Substitutions in an antibody Fv against beta-L-arabinobiosidase

The target is beta-L-arabinobiosidase (hypBA2) from Bifidobacterium longum subsp. longum.

Target sequence, possibly a single domain: TNVDSASKSTTNVAKDADVTGTTYAEKDTNYPAKNAVDGKTVMESFWGTKGSENKTDTLNIKFKDGKQKIDDIRLYFYQSSSSQTISGYAEPANYKLEYQKDDGTWAPIADQVRTPNYAGANYNRIQFTPVETTTIRVTFTPQAGMAVGVKEIEAYNT

Starting heavy (HC) and light (LC) chains, each numbered sequentially: VH: QVQLVQSGAEVKKPGASVKVSCKAFGYTFTGHALHWVRQAPGQGLEWVGWINPNSGDTNYAQKFQGRVTMTRDTSISTAYMELSRLRSDDTAVYYCARVRWGYEAFDIWGQGTMVTVSS VL: DIQMTQSPSSVSASVGDRVTIACRASESISSYLNWYQQRPGKAPQLLIYAASRLQSGVPSRFSGSGSGTDFTLTINSLQPEDFATYYCQQSWYYPWTFGGGTKLEIK

The predicted pose of the binder on its target:
């Protein structure tokens, strides 16, 4: 565990968030949206968009404890391997991060520093000037012929 | 100073191909998506597609699928757009433009390359 | 495809005037709406991104507003150098699309 003082981090406020409003409601209960906020980054626990006819799909994350100040989002993508049973998944071609303003409208998180700059196959860290919000959402454009799997999204105030 | 410098004007016959280059200066070429946008004379702007200069991955507007090829040479920080089977309605100024991740906007544009297709 | 409808197609105004240009998306694009200025014979230049954020180096007389489907570019004190064509553009999903443009003529 990383509970020592040098690496002790803030609380992941996205854990167990309300994912209502996510645009693709998985018919198969194996890959529902709640898997993206269950605190697990294992291969079998992800929100999957395979079968979606939408050009993009949006994961909606309403924090369980209400309004939070955040400056750090971490995204973990599922990527299919040649020897695994779950196929057709790769990191998105593009993802857009937004926060909900107090008046209920959405604004892009416009001052992002992404590591890596392009969507990475697994881990992605996005740092930004803090916003205060109850809800974030991420809209994914898949690579041609692929679906997007999100193992976890985390949000922190670092 | 950050800039994109494009190759010179081209005159082509219908059925031919054209390859336009776009050389980047003053920034890390592989760190930003590069898009191509065209503008027919007296008309508005039309998106052609984009390339990820790091991976070489591309995404084309459906209208150009099968006729456009976008490539790059990272050793000389240069992107290319090739359009084949040209027809008169491909006459336009072709721009390359940089996108910064997270902004989703064209923050730097090349000067444009006029491609004229006439019989 | 998301159709972007821009109005008016042209406007004639005097130095010092306030000018407002409207842009409507055929479906919600959230706040992924950009504005560009194109002077005759030149490449477009970014003015506003994310509906309302001013690009670095752009004078504060330019402002943008709106979300969802209805957006506005405002020039509060028109200057001679603002004579140009203005385009809105959505970056919500591919293909990225532009409005038809608004030609601003200074008179």
């Amino acid at each position: 565990t990383n509970v020592d003082s040098a690496s002790k981090s803030t609380t992941n406020v996205a854990k167990d968030a309300d994912v209502t409003g996510t645009t693709y409601a998985e018919k198969d209960t194996n890959y529902p949206a709640k898997n993206a906020v269950d605190g697990k980054t294992v291969m079998e626990s992800f929100w999957g968009t395979k079968g979606s006819e939408n050009k993009t799909d949006t994961l909606n994350i309403k924090f369980k404890d209400g309004k939070q100040k955040i400056d750090d989002i971490r995204l973990y993508f599922y990527q299919s391997s040649s020897s695994q049973t779950i196929s057709g998944y790769a990191e998105p071609a593009n993802y857009k991060l937004e926060y909900q303003k107090d008046d209920g409208t959405w604004a892009p998180i416009a001052d992002q520093v992404r590591t890596p700059n392009y969507a990475g196959a697994n881990y992605n860290r996005i740092q930004f000037t803090p916003v205060e919000t109850t809800t974030i959402r991420v809209t994914f454009t898949p690579q041609a012929g692929m679906a997007v799997g999100v193992k976890e999204i985390e949000a922190y105030n670092t | 100073q950050v800039q994109l410098v494009q190759s010179g004007a081209e005159v082509k016959k219908p059925g031919a191909s054209v390859k336009v280059s776009c050389k980047a200066f003053g920034y890390t070429f592989t760190g930003h998506a590069l898009h191509w946008v065209r503008q027919a004379p007296g008309q508005g702007l039309e998106w052609v597609g984009w390339i990820n200069p790091n991976s070489g991955d591309t995404n084309y507007a459906q209208k150009f699928q099968g006729r456009v090829t976008m490539t790059r040479d990272t050793s000389i920080s240069t992107a290319y757009m090739e359009l084949s089977r040209l027809r008169s309605d491909d006459t336009a100024v072709y721009y390359c433009a940089r996108v910064r991740w997270g902004y989703e906007a064209f923050d730097i544009w090349g000067q444009g390359t006029m491609v004229t297709v006439s019989s | 495809d998301i159709q972007m409808t821009q109005s008016p197609s042209s406007v004639s105004a005097s130095v010092g005037d306030r000018v407002t240009i409207a842009c409507r998306a055929s479906e919600s694009i959230s706040s992924y709406l950009n504005w560009y200025q194109q002077r005759p014979g030149k490449a477009p230049q970014l003015l506003i991104y994310a509906a309302s954020r001013l690009q670095s180096g752009v004078p504060s007389r330019f402002s943008g507003s709106g979300s969802g489907t209805d957006f506005t570019l405002t020039i509060n004190s028109l200057q001679p150098e603002d004579f140009a064509t203005y385009y809105c553009q959505q970056s919500w999903y591919y293909p990225w699309t532009f409005g038809g443009g608004t030609k601003l003529e200074i008179k």

Every structure and outcome here is a computed prediction, not a laboratory measurement.

The first design changes LC serine 30 to tyrosine and LC tyrosine 32 to glycine, and the modelled interaction gets much weaker. In the starting CDR-L1, Ser30 hydrogen bonds to target Glu98 and Arg137, while Tyr32 lies against target Lys96, Glu98 and Pro108 and bonds to the Leu97 backbone. The variant cannot be placed reliably. Losing that ring is a plausible cause, though the bulk added at position 30 may contribute.

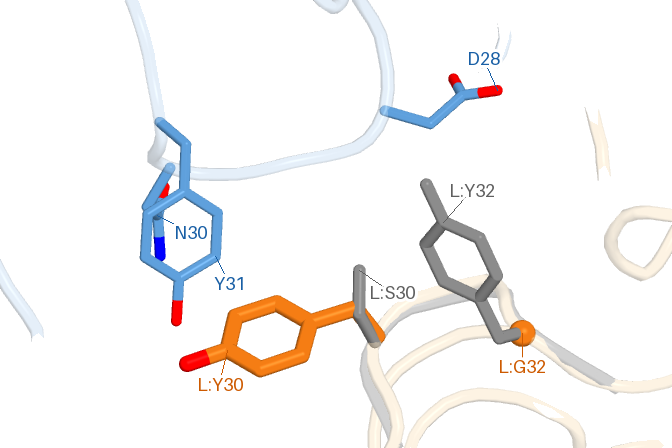
LC serine 30 to tyrosine and tyrosine 32 to glycine, with the old binder overlaid on the new pose, old side chains gray, new ones orange, and target Asp28, Asn30 and Tyr31 blue. The close-ups each come from a single predicted structure, whose polar contacts are dashed; some don't hold up in repeat predictions, and the text doesn't count them.

Back on the starting sequence, HC glycine 102 to serine with LC serine 91 to glutamine weakens the modelled interaction sharply. HC Gly102 in CDR-H3 originally skims target Ile109, Ala110, Gln112 and Arg114, and the backbone of LC Ser91 in CDR-L3 bonds to target Lys96. Both replacements are larger, so crowding is possible, but there is no dependable pose to inspect.

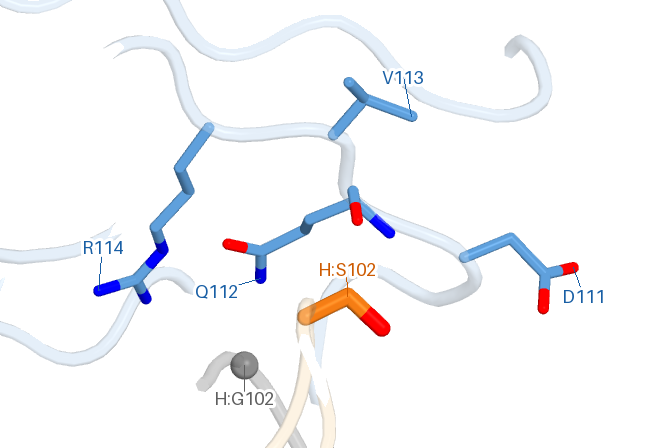
HC glycine 102 to serine, with target residues Asp111 through Arg114.

With HC asparagine 54 to tyrosine and HC glutamate 104 to aspartate, the modelled interaction probably gets weaker. The tyrosine in CDR-H2 rests on target Tyr118, as the asparagine did. In CDR-H3, the aspartate forms a salt bridge to target Lys96, which the glutamate only grazed. However, hydrogen bonds from LC Ser30 to target Arg137 and from the LC Trp92 backbone to target Lys96 disappear. The starting sequence remains the working design.

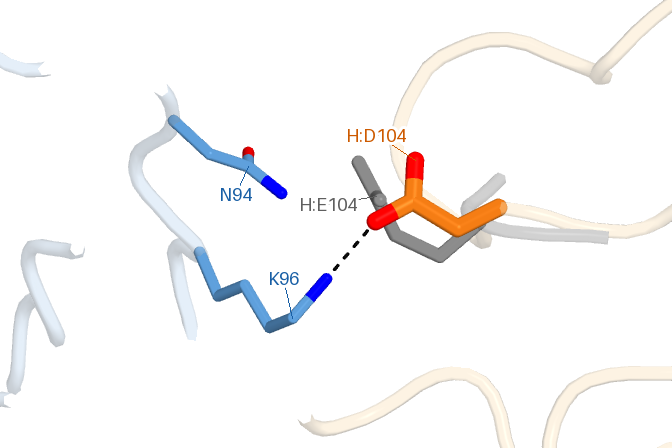
HC glutamate 104 to aspartate, with target Asn94 and Lys96.

Pairing HC asparagine 59 to tyrosine with HC glutamate 104 to aspartate makes the modelled interaction stronger. Asn59 in CDR-H2 had no consistent partner, whereas the tyrosine reaches target Ala93, a small nonpolar residue well suited to a ring. The Lys96 salt bridge appears again, the same LC bonds are lost, and the HC Gly31 backbone gains a bond to target Asn117. Since the previous design also has the aspartate, the difference seems to lie in where the tyrosine goes. Both substitutions enter the working design.

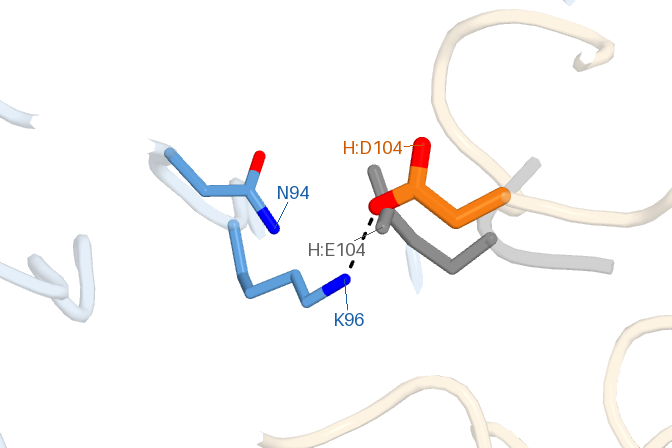
HC glutamate 104 to aspartate, shown beside target Asn94 and Lys96.

The next design combines HC aspartate 57 to asparagine, HC tryptophan 101 to tyrosine and LC tyrosine 93 to threonine, and the modelled interaction strengthens. HC position 57, previously without a lasting contact, now brushes target Glu91 and Gln143, and removing a negative charge near a glutamate may help. The smaller ring at HC 101 preserves the packing against target Asn117 and Tyr118. LC Thr93 gives up most of the tyrosine's contact with target Lys55 and Thr56, but Lys55 gains a salt bridge from LC Asp1 and a bond from the LC Tyr94 backbone. HC Trp50 also settles onto target Ala93. All three substitutions are carried forward, with no way to divide the credit.

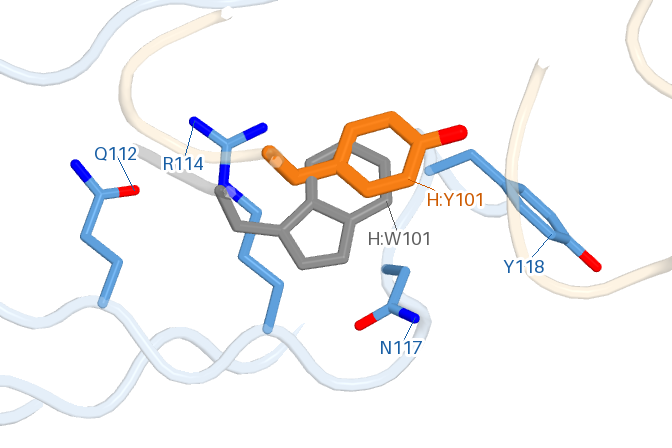
HC tryptophan 101 to tyrosine, with target Gln112, Arg114, Asn117 and Tyr118.

Changing HC tyrosine 59 to asparagine, HC arginine 100 to tyrosine and LC tryptophan 96 to tyrosine leaves the modelled interaction about level. HC position 59 loses its packing against target Ala93 and Gln143, and neither residue at HC 100 engages the target consistently. LC Tyr96 lightly touches target Lys96 as well as Asn94, and new hydrogen bonds link HC Tyr103 to the target Ile109 backbone and LC Tyr94 to target Asn94. Gains and losses may cancel, and the working design stands.

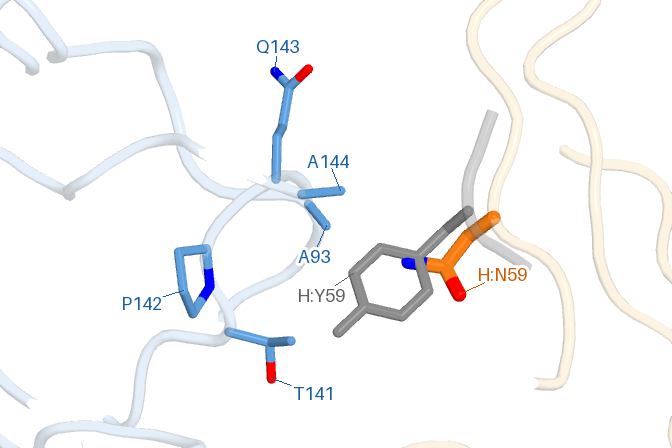
HC tyrosine 59 to asparagine, with target Ala93 and Thr141 through Ala144.

Reverting HC tyrosine 59 to asparagine, HC tyrosine 101 to tryptophan and LC threonine 93 to tyrosine probably weakens the modelled interaction. The tryptophan lies against target Arg114 and Asn117 and makes a backbone bond with Gln112, while LC Tyr93 again covers target Lys55 and Thr56. Despite further LC gains, target Ala93 loses both HC Tyr59 and HC Trp50. The bonds from HC Tyr103 to the target Asp111 backbone and from HC Asp104 to target Asn94 also go. None of these reversions is kept.

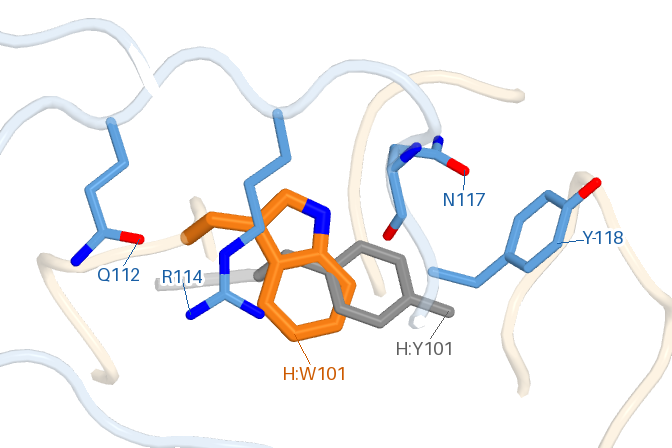
HC tyrosine 101 to tryptophan, with target Gln112, Arg114, Asn117 and Tyr118.

When the substitutions are just HC tyrosine 59 to asparagine and HC tyrosine 101 to tryptophan, the modelled interaction gets weaker. Here the tryptophan meets target Asn117 and Tyr118 as the tyrosine does, and LC Ser31 gains a bond to the target Trp106 backbone. The visible loss is the packing of HC Tyr59 against target Ala93 and Gln143, making it the likelier cause, although the pair is not separated. Both tyrosines stay.

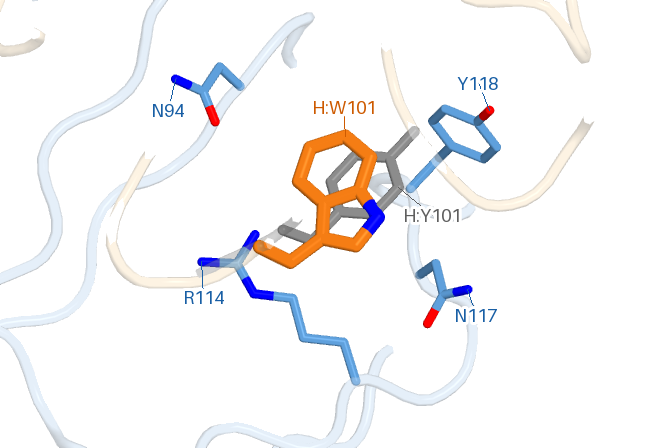
HC tyrosine 101 to tryptophan, with target Asn94, Arg114, Asn117 and Tyr118.

On its own, LC tryptophan 96 to tyrosine makes the modelled interaction slightly stronger. This CDR-L3 residue remains peripheral, grazing target Asn94 before and both Asn94 and Lys96 afterwards. The gains are hydrogen bonds elsewhere: HC Tyr103 to the target Ile109 backbone, LC Tyr32 to the target Leu97 backbone, and LC Tyr94 to target Asn94. Perhaps the smaller ring lets the surrounding loops seat better. It joins the working design.

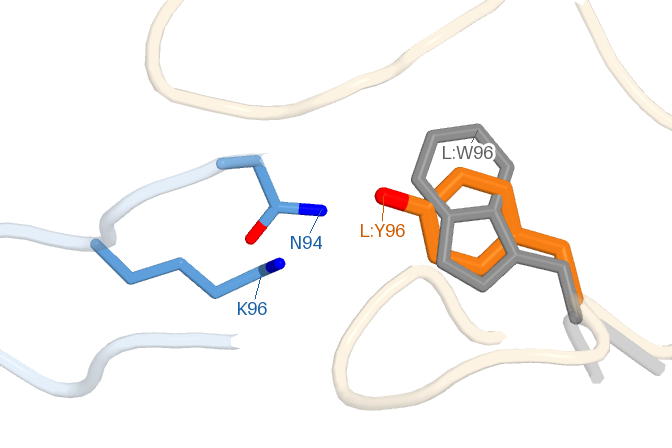
LC tryptophan 96 to tyrosine, with target Asn94 and Lys96.

LC serine 91 to tyrosine together with LC tyrosine 94 to leucine gives a far weaker modelled interaction. In the working design, the LC Ser91 backbone bonds to target Lys96, while LC Tyr94 bonds to target Asn94 and leans on Thr141. The variant has no trustworthy pose and is dropped. Leucine cannot replace a hydroxyl, and this is the second severe loss involving a larger residue at LC 91, so either substitution could be responsible.

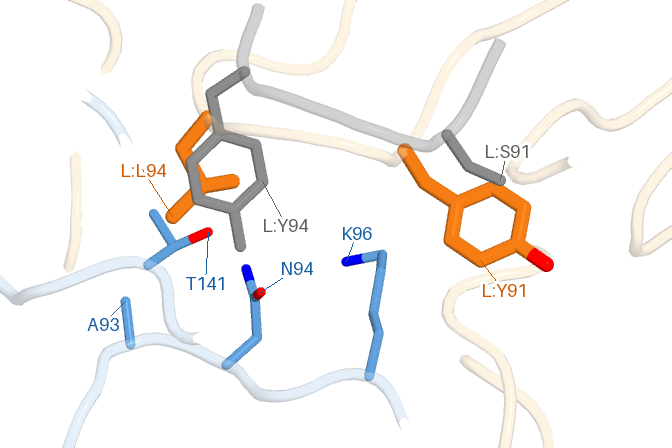
LC tyrosine 94 to leucine and serine 91 to tyrosine, with target Ala93, Asn94, Lys96 and Thr141.

After HC histidine 32 to tyrosine, the modelled interaction is essentially unchanged. The CDR-H1 histidine bonds to target Asn117 and, through its backbone, to Tyr118, whereas the tyrosine only skims Asn117. HC Thr30 and Asn52 also lose their contacts with target Tyr118. The contacts do not explain why this costs so little. The histidine stays.

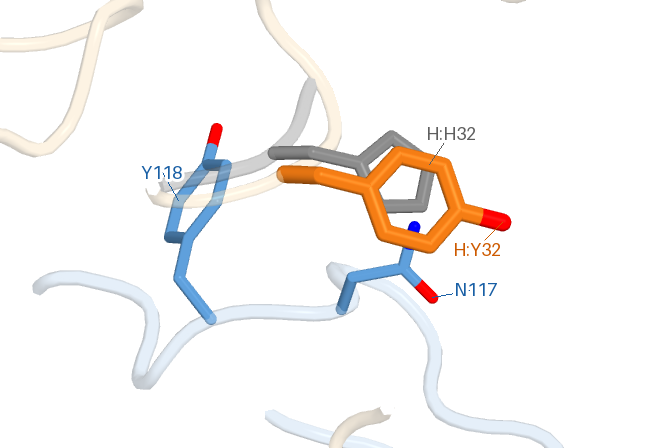
HC histidine 32 to tyrosine, with target Asn117 and Tyr118.

A design with HC alanine 33 to serine, HC tyrosine 59 to asparagine and HC tyrosine 101 to tryptophan shows a weaker modelled interaction. HC position 33 loses its faint contact with target Tyr118, and HC 59 trades packing against target Ala93 for a glancing touch on Pro142. The tryptophan still covers target Asn117 and Tyr118, but HC Thr30 and Asn52 let go of Tyr118. The same reversions were unfavorable without the serine, so its own effect is unclear. The working design is retained.

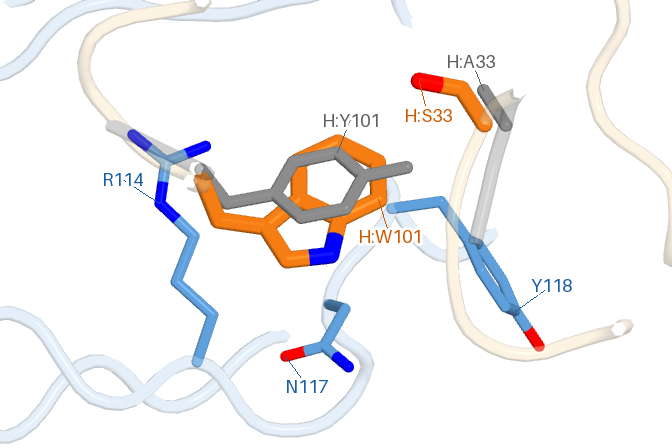
HC tyrosine 101 to tryptophan and alanine 33 to serine, with target Arg114, Asn117 and Tyr118.

HC glycine 31 to serine makes little difference to the modelled interaction. Either residue bonds to target Asn117 through its backbone, which plausibly explains the tolerance. HC Tyr103 picks up packing against target Ile109 without evident benefit, and the serine is not adopted.

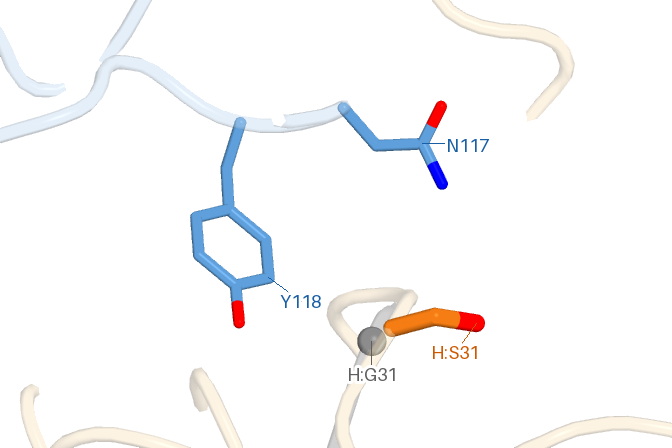
HC glycine 31 to serine, with target Asn117 and Tyr118.

With HC glycine 102 to alanine, the modelled interaction holds roughly steady. The alanine sits against target Gln112, where glycine only brushed Gln112 and Arg114. That gain may be offset by losing the HC Thr30 backbone bond to target Tyr118 and the LC Arg53 salt bridge to target Asp111. Glycine is kept.

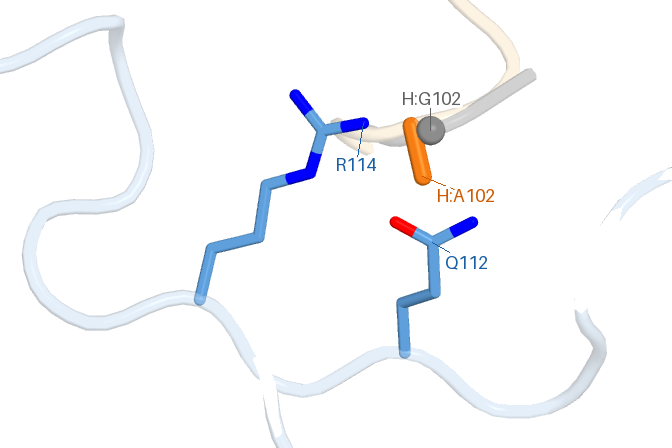
HC glycine 102 to alanine, with target Gln112 and Arg114.

The best design overall is therefore the ninth, carrying HC Asn57, Tyr59, Tyr101 and Asp104 with LC Thr93 and Tyr96. Its modelled interaction is far stronger than that of the starting Fv, and its interface is predicted with confidence.

Final sequence: VH: QVQLVQSGAEVKKPGASVKVSCKAFGYTFTGHALHWVRQAPGQGLEWVGWINPNSGNTYYAQKFQGRVTMTRDTSISTAYMELSRLRSDDTAVYYCARVRYGYDAFDIWGQGTMVTVSS VL: DIQMTQSPSSVSASVGDRVTIACRASESISSYLNWYQQRPGKAPQLLIYAASRLQSGVPSRFSGSGSGTDFTLTINSLQPEDFATYYCQQSWTYPYTFGGGTKLEIK

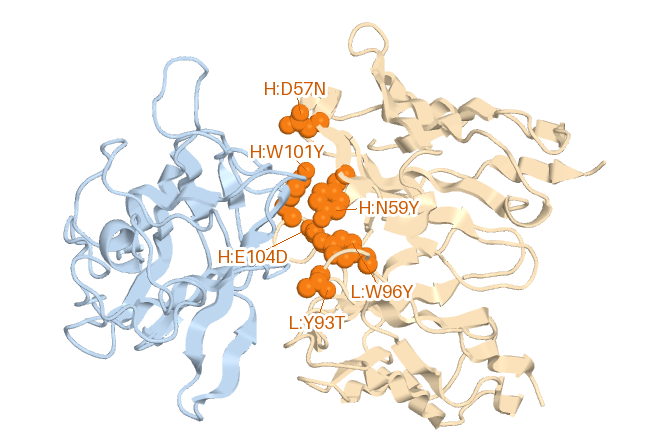
The final complex, with the target pale blue, the binder pale orange and side chains that differ from the start as orange spheres.

For this target, the predictions favor aromatic packing surrounded by hydrogen bonds. Around target Lys96, Glu98 and Pro108, that means rings at LC 32 and 92, with serines at LC 30 and 91. The target's Asn117 and Tyr118 take a ring at HC 101, supported by HC Asn52 and backbone bonds from HC 30 to 32. HC Tyr103 bonds to the target backbone at Ile109, Asp111 and Gln112, and LC Arg53 supplies a positive charge for Asp111. Target Ala93 is covered by HC Trp50 and Tyr59, and target Asn94 finds a polar partner in LC Tyr94.

Tyrosine at LC 96 is the only predicted gain shown in isolation, and it is slight. The neutral amide at HC 57, tyrosines at HC 59 and 101, short acid at HC 104 and threonine at LC 93 are favored as parts of combinations. The predictions argue against stripping the rings from LC 32, LC 94 or HC 59 and against enlarging LC 91, though each warning rests on substitutions made alongside others.